The target is a UspA-like universal stress protein from Halovivax, or possibly one domain of it. The site in question is a largely helical surface where acidic side chains lie among small and hydrophobic ones, and the binder is a nanobody.

Target sequence: MYDAILAATDGSDGAAAALEHAIALGETTGATVHVVTVVESTDNPMKFGTAEVDELNRAAEEIVDEIVDAYDGEGVDITGDVRRGRPSEALRAYAEEADVDLIVVGERGAGGVAGALLGSTADRLSRTATVPVTVVPVEAE

Starting nanobody: QVQLVESGGGLVQVGGSLRLSCVVSGSVRKVITLGWYRQAPGKRREMVADIIGSGFLIYAGSVKGRFTISRDNAKKTSYLQMNNVKPEDTGVYYCRLWALPIYWGQGTQVTVSS

Folding the sequences together gives this model.
């Protein structure tokens, strides 16, 4: 039985599918669902200004808060957080900090608020995580 | 059940303006986001603008300052005002509602001619 499930989200269709899967597991197992959004750094350090990073972080916080509020009272224990950095590294660190038993990510995602979270993130997590990683498929566009 | 119907697409000259509308019908529980996405030929669907349930507005960098998203809750309608359009704005524009499942409209074509 899982006690803590990490659901990674960037607001994409893939992340939404992953979140719905994690919620269903949390309802079934009684695990706490941790909704985590990572605000991705670029490879170009001159691309981020302070104002742009602050705006992306606020948008991520607003989305995470709306998700948590939407599931309040729905028979699942849910919490949210926003992290910065490379998605696979930030998610793995969160999983260690919160003693997460399962990581749930979408197969694909792009164009969401937090940037491209999925795809290479799912591949990287499956290779580096110390807990099971579930990759939830999405339909092609 | 829940349906999203876009309108307002068409041909527009570079530098011109269009206003897209999306009418939501059916019962909707909690709105997490309501916004607009677009897909150019040969490219992935991308976010253009979004309204988070709290009212917080998000824009893609490529449209910021040129496009404005709004909503009319009484009419269950979202609007995307497109000003100073560019050729790269050409594509199919989709209304997207995240309300515990995600709903998509059928899309409306916007073509920017030089």
């Amino acid at each position: 039985m899982y006690d803590a499930i990490l659901a990674a989200t960037d607001g994409s269709d893939g992340a939404a599918a992953a979140l719905e899967h994690a919620i269903a597991l949390g309802e079934t197992t009684g695990a706490t669902v941790h909704v985590v959004t990572v605000v991705e750094s670029t490879d170009n350090p001159m691309k981020f200004g302070t104002a742009e990073v602050d705006e992306l972080n606020r948008a991520a916080e607003e989305i995470v808060d709306e998700i948590v509020d939407a599931y309040d009272g729905e028979g699942v224990d849910i919490t949210g957080d926003v992290r910065r950095g490379r998605p696979s590294e930030a998610l793995r660190a969160y999983a260690e900090e919160a003693d997460v038993d399962l990581i749930v990510v979408g197969e694909r995602g792009a164009g969401g608020v937090a940037g491209a979270l999925l795809g290479s993130t799912a591949d990287r997590l499956s290779r580096t995580a110390t807990v099971p990683v579930t990759v939830v498929p999405v339909e092609a566009e | 059940q829940v349906q999203l119907v876009e309108s307002g697409g068409g041909l527009v000259q570079v530098g011109g303006s269009l206003r897209l509308s999306c009418v939501v019908s059916g019962s909707v529980r909690k709105v997490i986001t309501l916004g607009w996405y677009r897909q150019a030929p040969g490219k992935r669907r991308e976010m253009v603008a979004d309204i988070i349930g709290s009212g917080f507005l998000i824009y893609a960098g490529s449209v910021k300052g040129r496009f404005t998203i709004s909503r009319d809750n009484a009419k269950k309608t979202s609007y995307l005002q497109m000003n100073n359009v560019k050729p790269e704005d050409t594509g199919v524009y989709y209304c997207r509602l995240w309300a515990l499942p995600i709903y998509w409209g059928q899309g409306t074509q916007v073509t920017v001619s030089s």

Residues are numbered sequentially along each chain, without an antibody numbering scheme. Every structure and binding outcome here is computed, and none has been measured.

At the start, the nanobody's CDR1 lies against the target's E66, I67 and A70, while CDR2 covers target residues R58, A59, E62 and I63. CDR3 reaches the target's G11, D13, A16 and Y71. A script chooses the edits, all on the nanobody, and each design is compared with the incumbent, the best one so far.

The first design, A99->G + I102->V, is expected to enhance affinity and becomes the incumbent. Both edits are in CDR3. Position 99 has no steady target contact before or after. I102 packs against the target's D13 and A16, whereas the shorter valine only grazes those residues and E20. The nanobody's K30 also loses its salt bridge to the target's E66. These contacts don't explain the gain, though a less crowded or more flexible loop might.

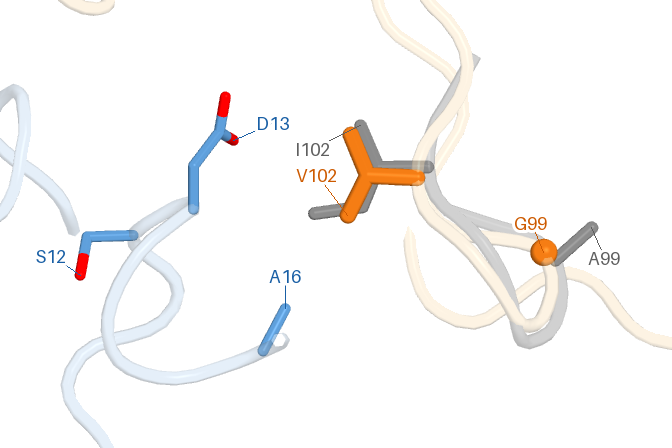
I102->V and A99->G with target residues S12, D13 and A16, showing old side chains in gray, new ones in orange and the target's in blue. Each close-up shows one of several predicted models, with close polar atoms joined by dashes; a bond that most other predictions lack is treated as absent in the text.

With I32->T + V102->A, predicted affinity falls sharply. No confident pose emerges, so there are no new contacts to read. In the incumbent, CDR1's I32 rests on the target's E66 and I67. Threonine is smaller and more polar, and could weaken that hydrophobic contact, but trimming position 102 further may also matter.

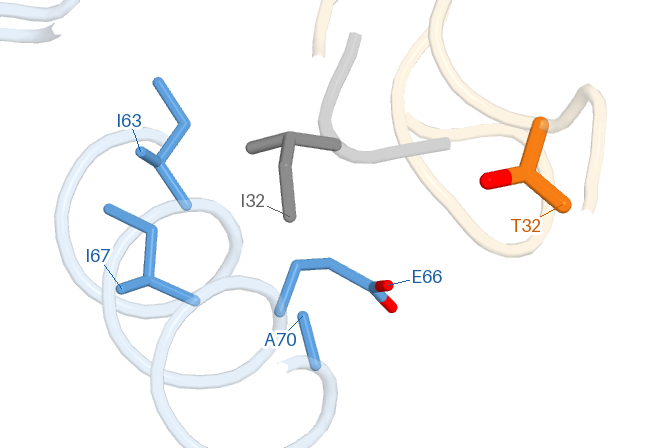
I32->T, with the variant laid onto the incumbent's pose, beside target residues I63, E66, I67 and A70.

G99->A + P101->G leaves predicted affinity about level, and the incumbent stays. Position 99 still has no steady partner. Proline at 101 only brushes the target's E20, while glycine hydrogen bonds to it through the backbone. The nanobody gains packing on the target's L19 and A70, but its R96 salt bridge and W104 hydrogen bond to the target's D13 disappear. The gains and losses may simply cancel.

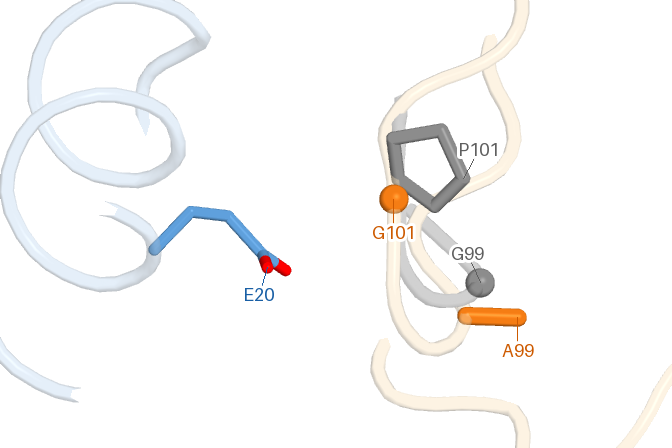
P101->G and G99->A, with the target's E20.

F56->L + P101->L is expected to reduce affinity greatly. In CDR2, leucine packs on the same target residues as phenylalanine: R58, A59 and E62. Leucine at 101 skims the target's E20, just as proline does. The contacts offer no explanation, and neither edit can be singled out.

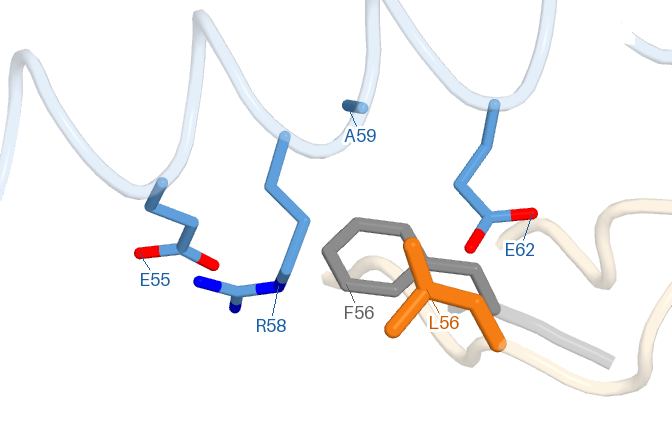
F56->L beside target residues E55, R58, A59 and E62.

For V31->P + L100->N, predicted affinity drops steeply. CDR1's V31 has a faint contact with the target's E66, which proline lacks. Asparagine at 100 still packs on the target's Y71, and the nanobody's R96 loses its salt bridge to D13. Proline may distort CDR1, or the small polar amide may be a poorer partner for the tyrosine ring than leucine.

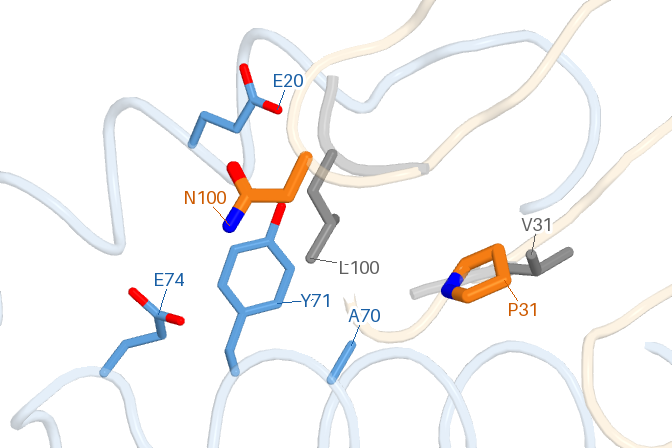
L100->N and V31->P, with target residues E20, A70, Y71 and E74.

On its own, K30->F is expected to reduce affinity. Both side chains pack on the target's A70, but the nanobody's nearby I32 loses its contact with E66. A bulky, nonpolar ring may sit awkwardly on this acidic stretch of helix and shift CDR1.

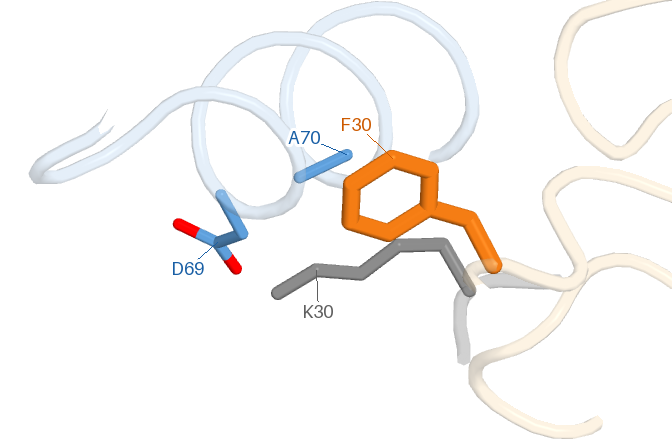
K30->F next to the target's D69 and A70.

F56->S makes little difference to predicted affinity and is not carried forward. The ring's packing on target residues R58, A59 and E62 gives way to a hydrogen bond from serine to E62. An aromatic side chain therefore seems dispensable here, perhaps because a hydroxyl paired with a carboxylate makes up for the lost surface.

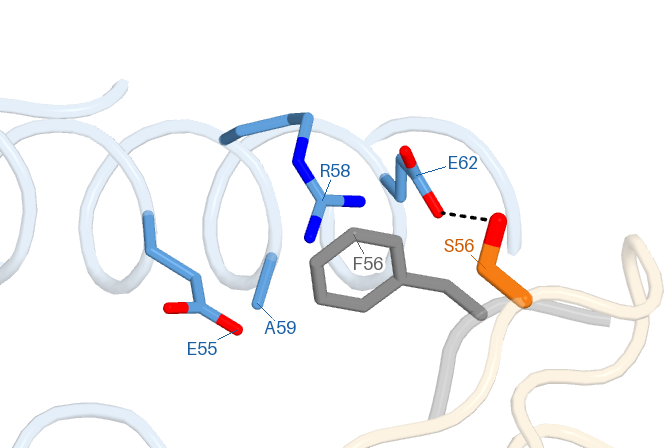
F56->S among target residues E55, R58, A59 and E62.

With I52->T + L100->R, predicted affinity rises, and this design takes over as incumbent. Leucine at 100 only packs on the target's Y71. Arginine keeps that packing, forms salt bridges with the target's E20 and E74, and hydrogen bonds to Y71 and the backbone of A70. Its long stem and charged tip suit an aromatic ring flanked by acids.

In CDR2, I52 spans the target's A59, E62, I63 and E66, while threonine touches only E66. The nanobody's S54 switches its side-chain hydrogen bond from E62 to E66, and its I32 and I58 gain packing on the target's A70 and I63, respectively. Arginine's network is an appealing explanation, but the two edits share the credit.

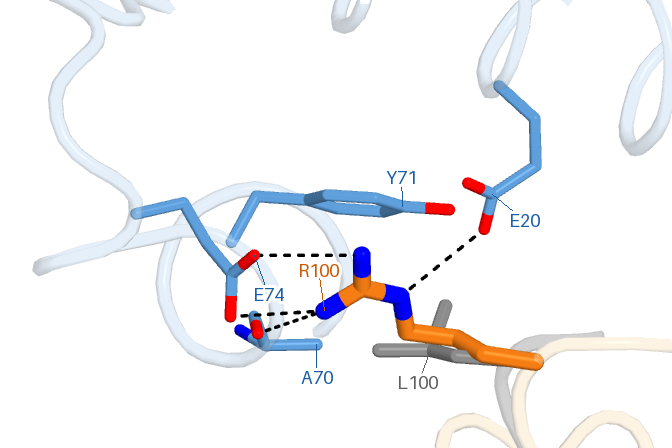
L100->R with target residues E20, A70, Y71 and E74.

V31->A + T52->S brings a large fall in predicted affinity, with no confident pose. In the incumbent, V31 lightly touches the target's E66 and T52 packs against it. Both edits remove a branched side chain, which might loosen the loops around that glutamate, though this is speculation without a reliable structure.

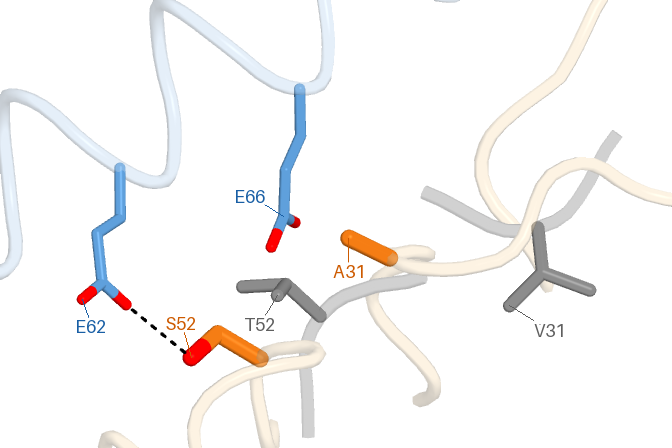
T52->S and V31->A, with the target's E62 and E66.

R100->W + V102->L is expected to reduce affinity substantially. Tryptophan packs on the target's E20 and Y71 and still hydrogen bonds to Y71, but the salt bridges to E20 and E74 and the bond to A70's backbone are gone. The nanobody's I32 also leaves A70. Leucine at 102 adds the target's A16 to valine's contact with D13. Extra hydrophobic surface seems a poor trade for charge pairing, although the leucine could carry a cost of its own.

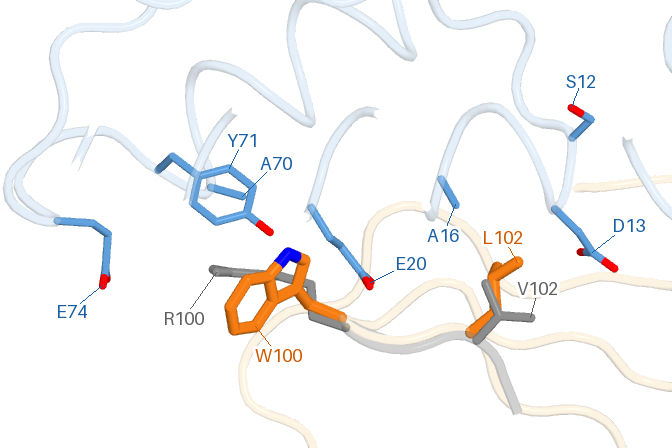
R100->W and V102->L amid target residues S12, D13, A16, E20, A70, Y71 and E74.

Predicted affinity falls a long way with R29->T + G53->P. CDR1's R29 forms a salt bridge with the target's E74, whereas threonine finds no steady partner. In CDR2, proline packs on the target's E66, which glycine only grazes, but the nanobody's T52 loses its packing there and S54's backbone hydrogen bond moves to E62. Contact between the nanobody's I32 and the target's A70 is lost, and framework R44 ends up against the target's like-charged R108. The lost salt bridge and a stiffened CDR2 could both contribute.

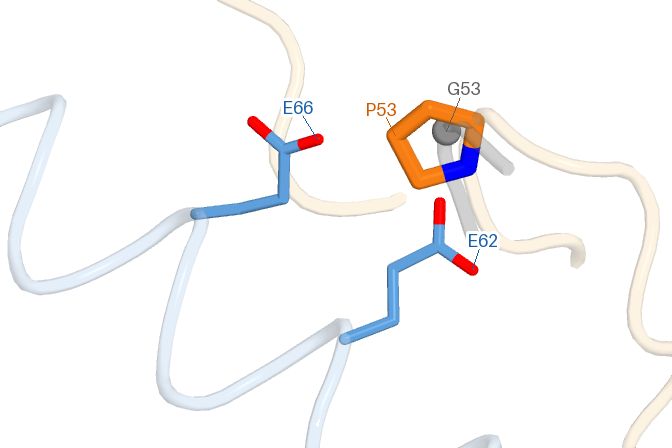
G53->P, with the old binder laid onto the new pose, near the target's E62 and E66.

The single edit K30->N is expected to enhance affinity, making it the new incumbent. Asparagine packs on the target's A70 just as lysine does, so the contacts don't reveal why. Lysine's salt bridge to the target's E66 is already absent by this stage. Since phenylalanine fares worse here, a compact polar side chain may be the most comfortable fit.

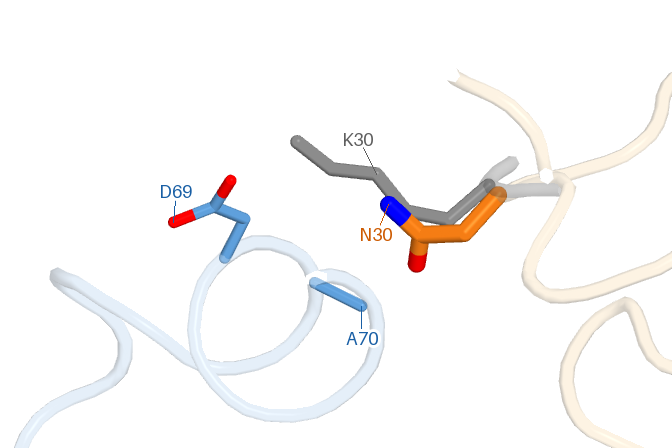
K30->N next to the target's D69 and A70.

S54->H + R100->V sends predicted affinity sharply down. Histidine keeps serine's hydrogen bonds to the target's E66, packs against it and also bonds to E62. The nanobody's T52 and G53 gain hydrogen bonds to E66 too. Valine at 100, however, only packs on the target's L19, E20 and Y71, giving up arginine's salt bridges and hydrogen bonds. Packing by the nanobody's I32 on A70 and I58 on I63 also goes. The richer CDR2 network apparently cannot offset these losses, though histidine itself may be unhelpful.

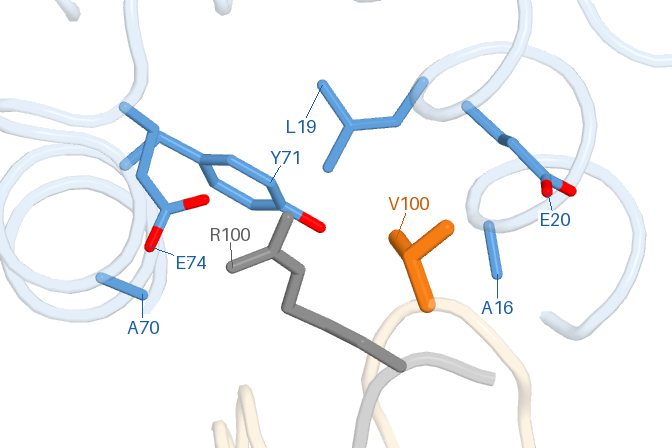
R100->V with target residues A16, L19, E20, A70, Y71 and E74.

When F56->W is the only edit, predicted affinity falls. Phenylalanine lies across the target's R58, A59 and E62, but the larger indole packs only on E62. Given that serine is tolerated, the likely trouble is a ring that seats poorly and offers no hydrogen bond in return.

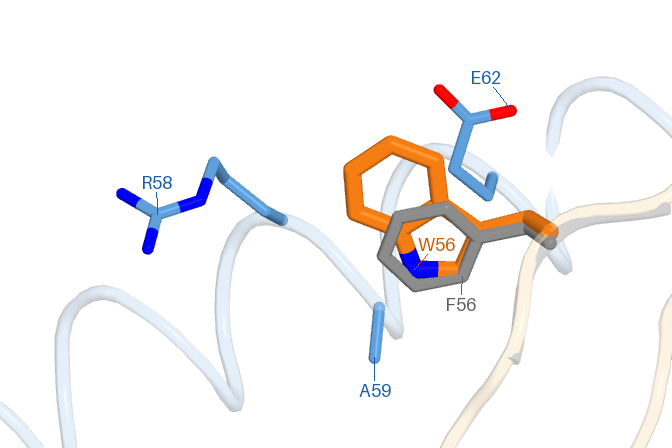
F56->W beside target residues R58, A59 and E62.

S54->Y + F56->L is expected to reduce affinity heavily, and it yields no confident pose. The incumbent's S54 grips the target's E66 through both backbone and side chain, an arrangement tyrosine may be too large to keep. Leucine replaces the ring lying on the target's R58, A59 and E62. It also appears in an earlier pair with a steep predicted drop, so either edit could be responsible.

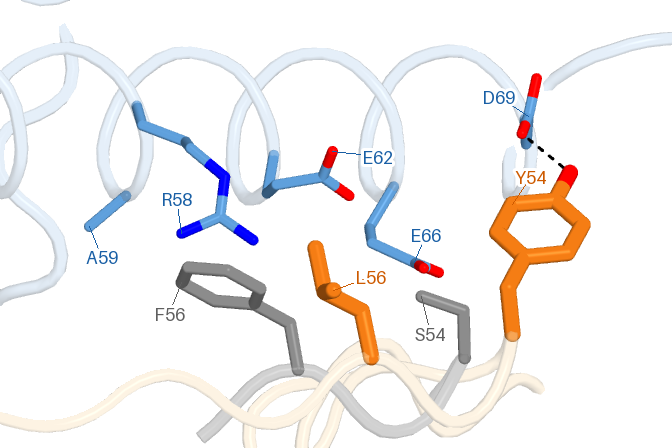
S54->Y and F56->L, with target residues R58, A59, E62, E66 and D69.

With R29->S + V102->I, predicted affinity falls. Like threonine, serine at 29 has no steady contact, and the salt bridge to the target's E74 is lost. Isoleucine at 102 packs on the target's A16 as well as D13. Both replacements of R29 point toward a useful salt bridge, but neither tests it alone.

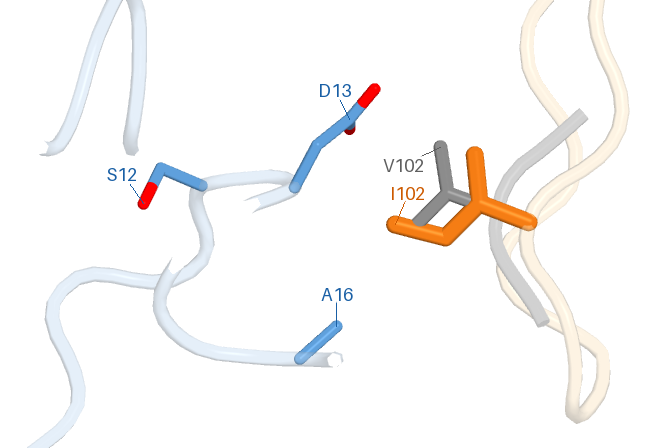
V102->I beside target residues S12, D13 and A16.

The best design overall carries K30->N + I52->T + A99->G + L100->R + I102->V. Its predicted affinity is far higher than the starting nanobody's, and its interface is modelled with confidence.

Final nanobody: QVQLVESGGGLVQVGGSLRLSCVVSGSVRNVITLGWYRQAPGKRREMVADITGSGFLIYAGSVKGRFTISRDNAKKTSYLQMNNVKPEDTGVYYCRLWGRPVYWGQGTQVTVSS

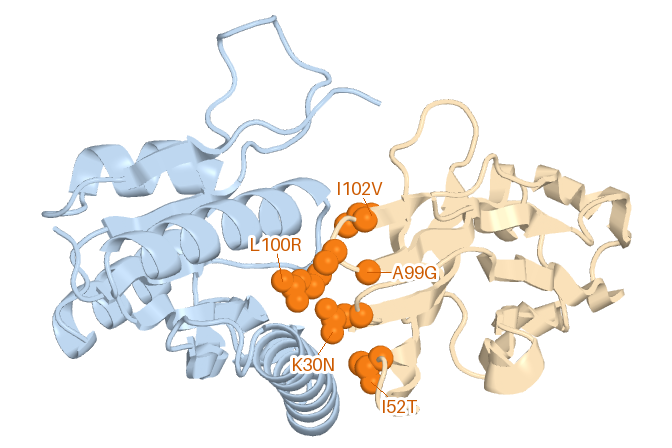
The whole final complex, with the target in pale blue, the nanobody in pale orange and side chains that differ from the start as orange spheres.

Against this target, the predictions favor a binder that pairs with the surface acids and keeps its hydrophobic contacts snug. Arginine at nanobody position 100 reaches the target's E20 and E74 while lying on Y71, and R29 meets E74 too. The nanobody's R96 and W104 engage the target's D13, and its K64 pairs with E55. Hydrophobic packing comes from its I32, I58 and W98, which between them cover the target's A16, A59, I63, I67 and A70. Of these supporting residues, only R29 and I32 are ever edited, so the others' importance rests on contacts alone.

Around the target's E66 and A70, the predictions favor compact polar residues on the nanobody: asparagine at 30, threonine at 52 and serine at 54. Position 56 accepts phenylalanine or serine, and the best CDR3 has glycine at 99 and valine at 102. The clearest things to avoid are phenylalanine at 30 and tryptophan at 56, each tested alone. Paired edits also argue, less directly, against removing the arginines at 29 and 100, shrinking I32, putting proline at 31 or 53, enlarging S54 or placing leucine at 56.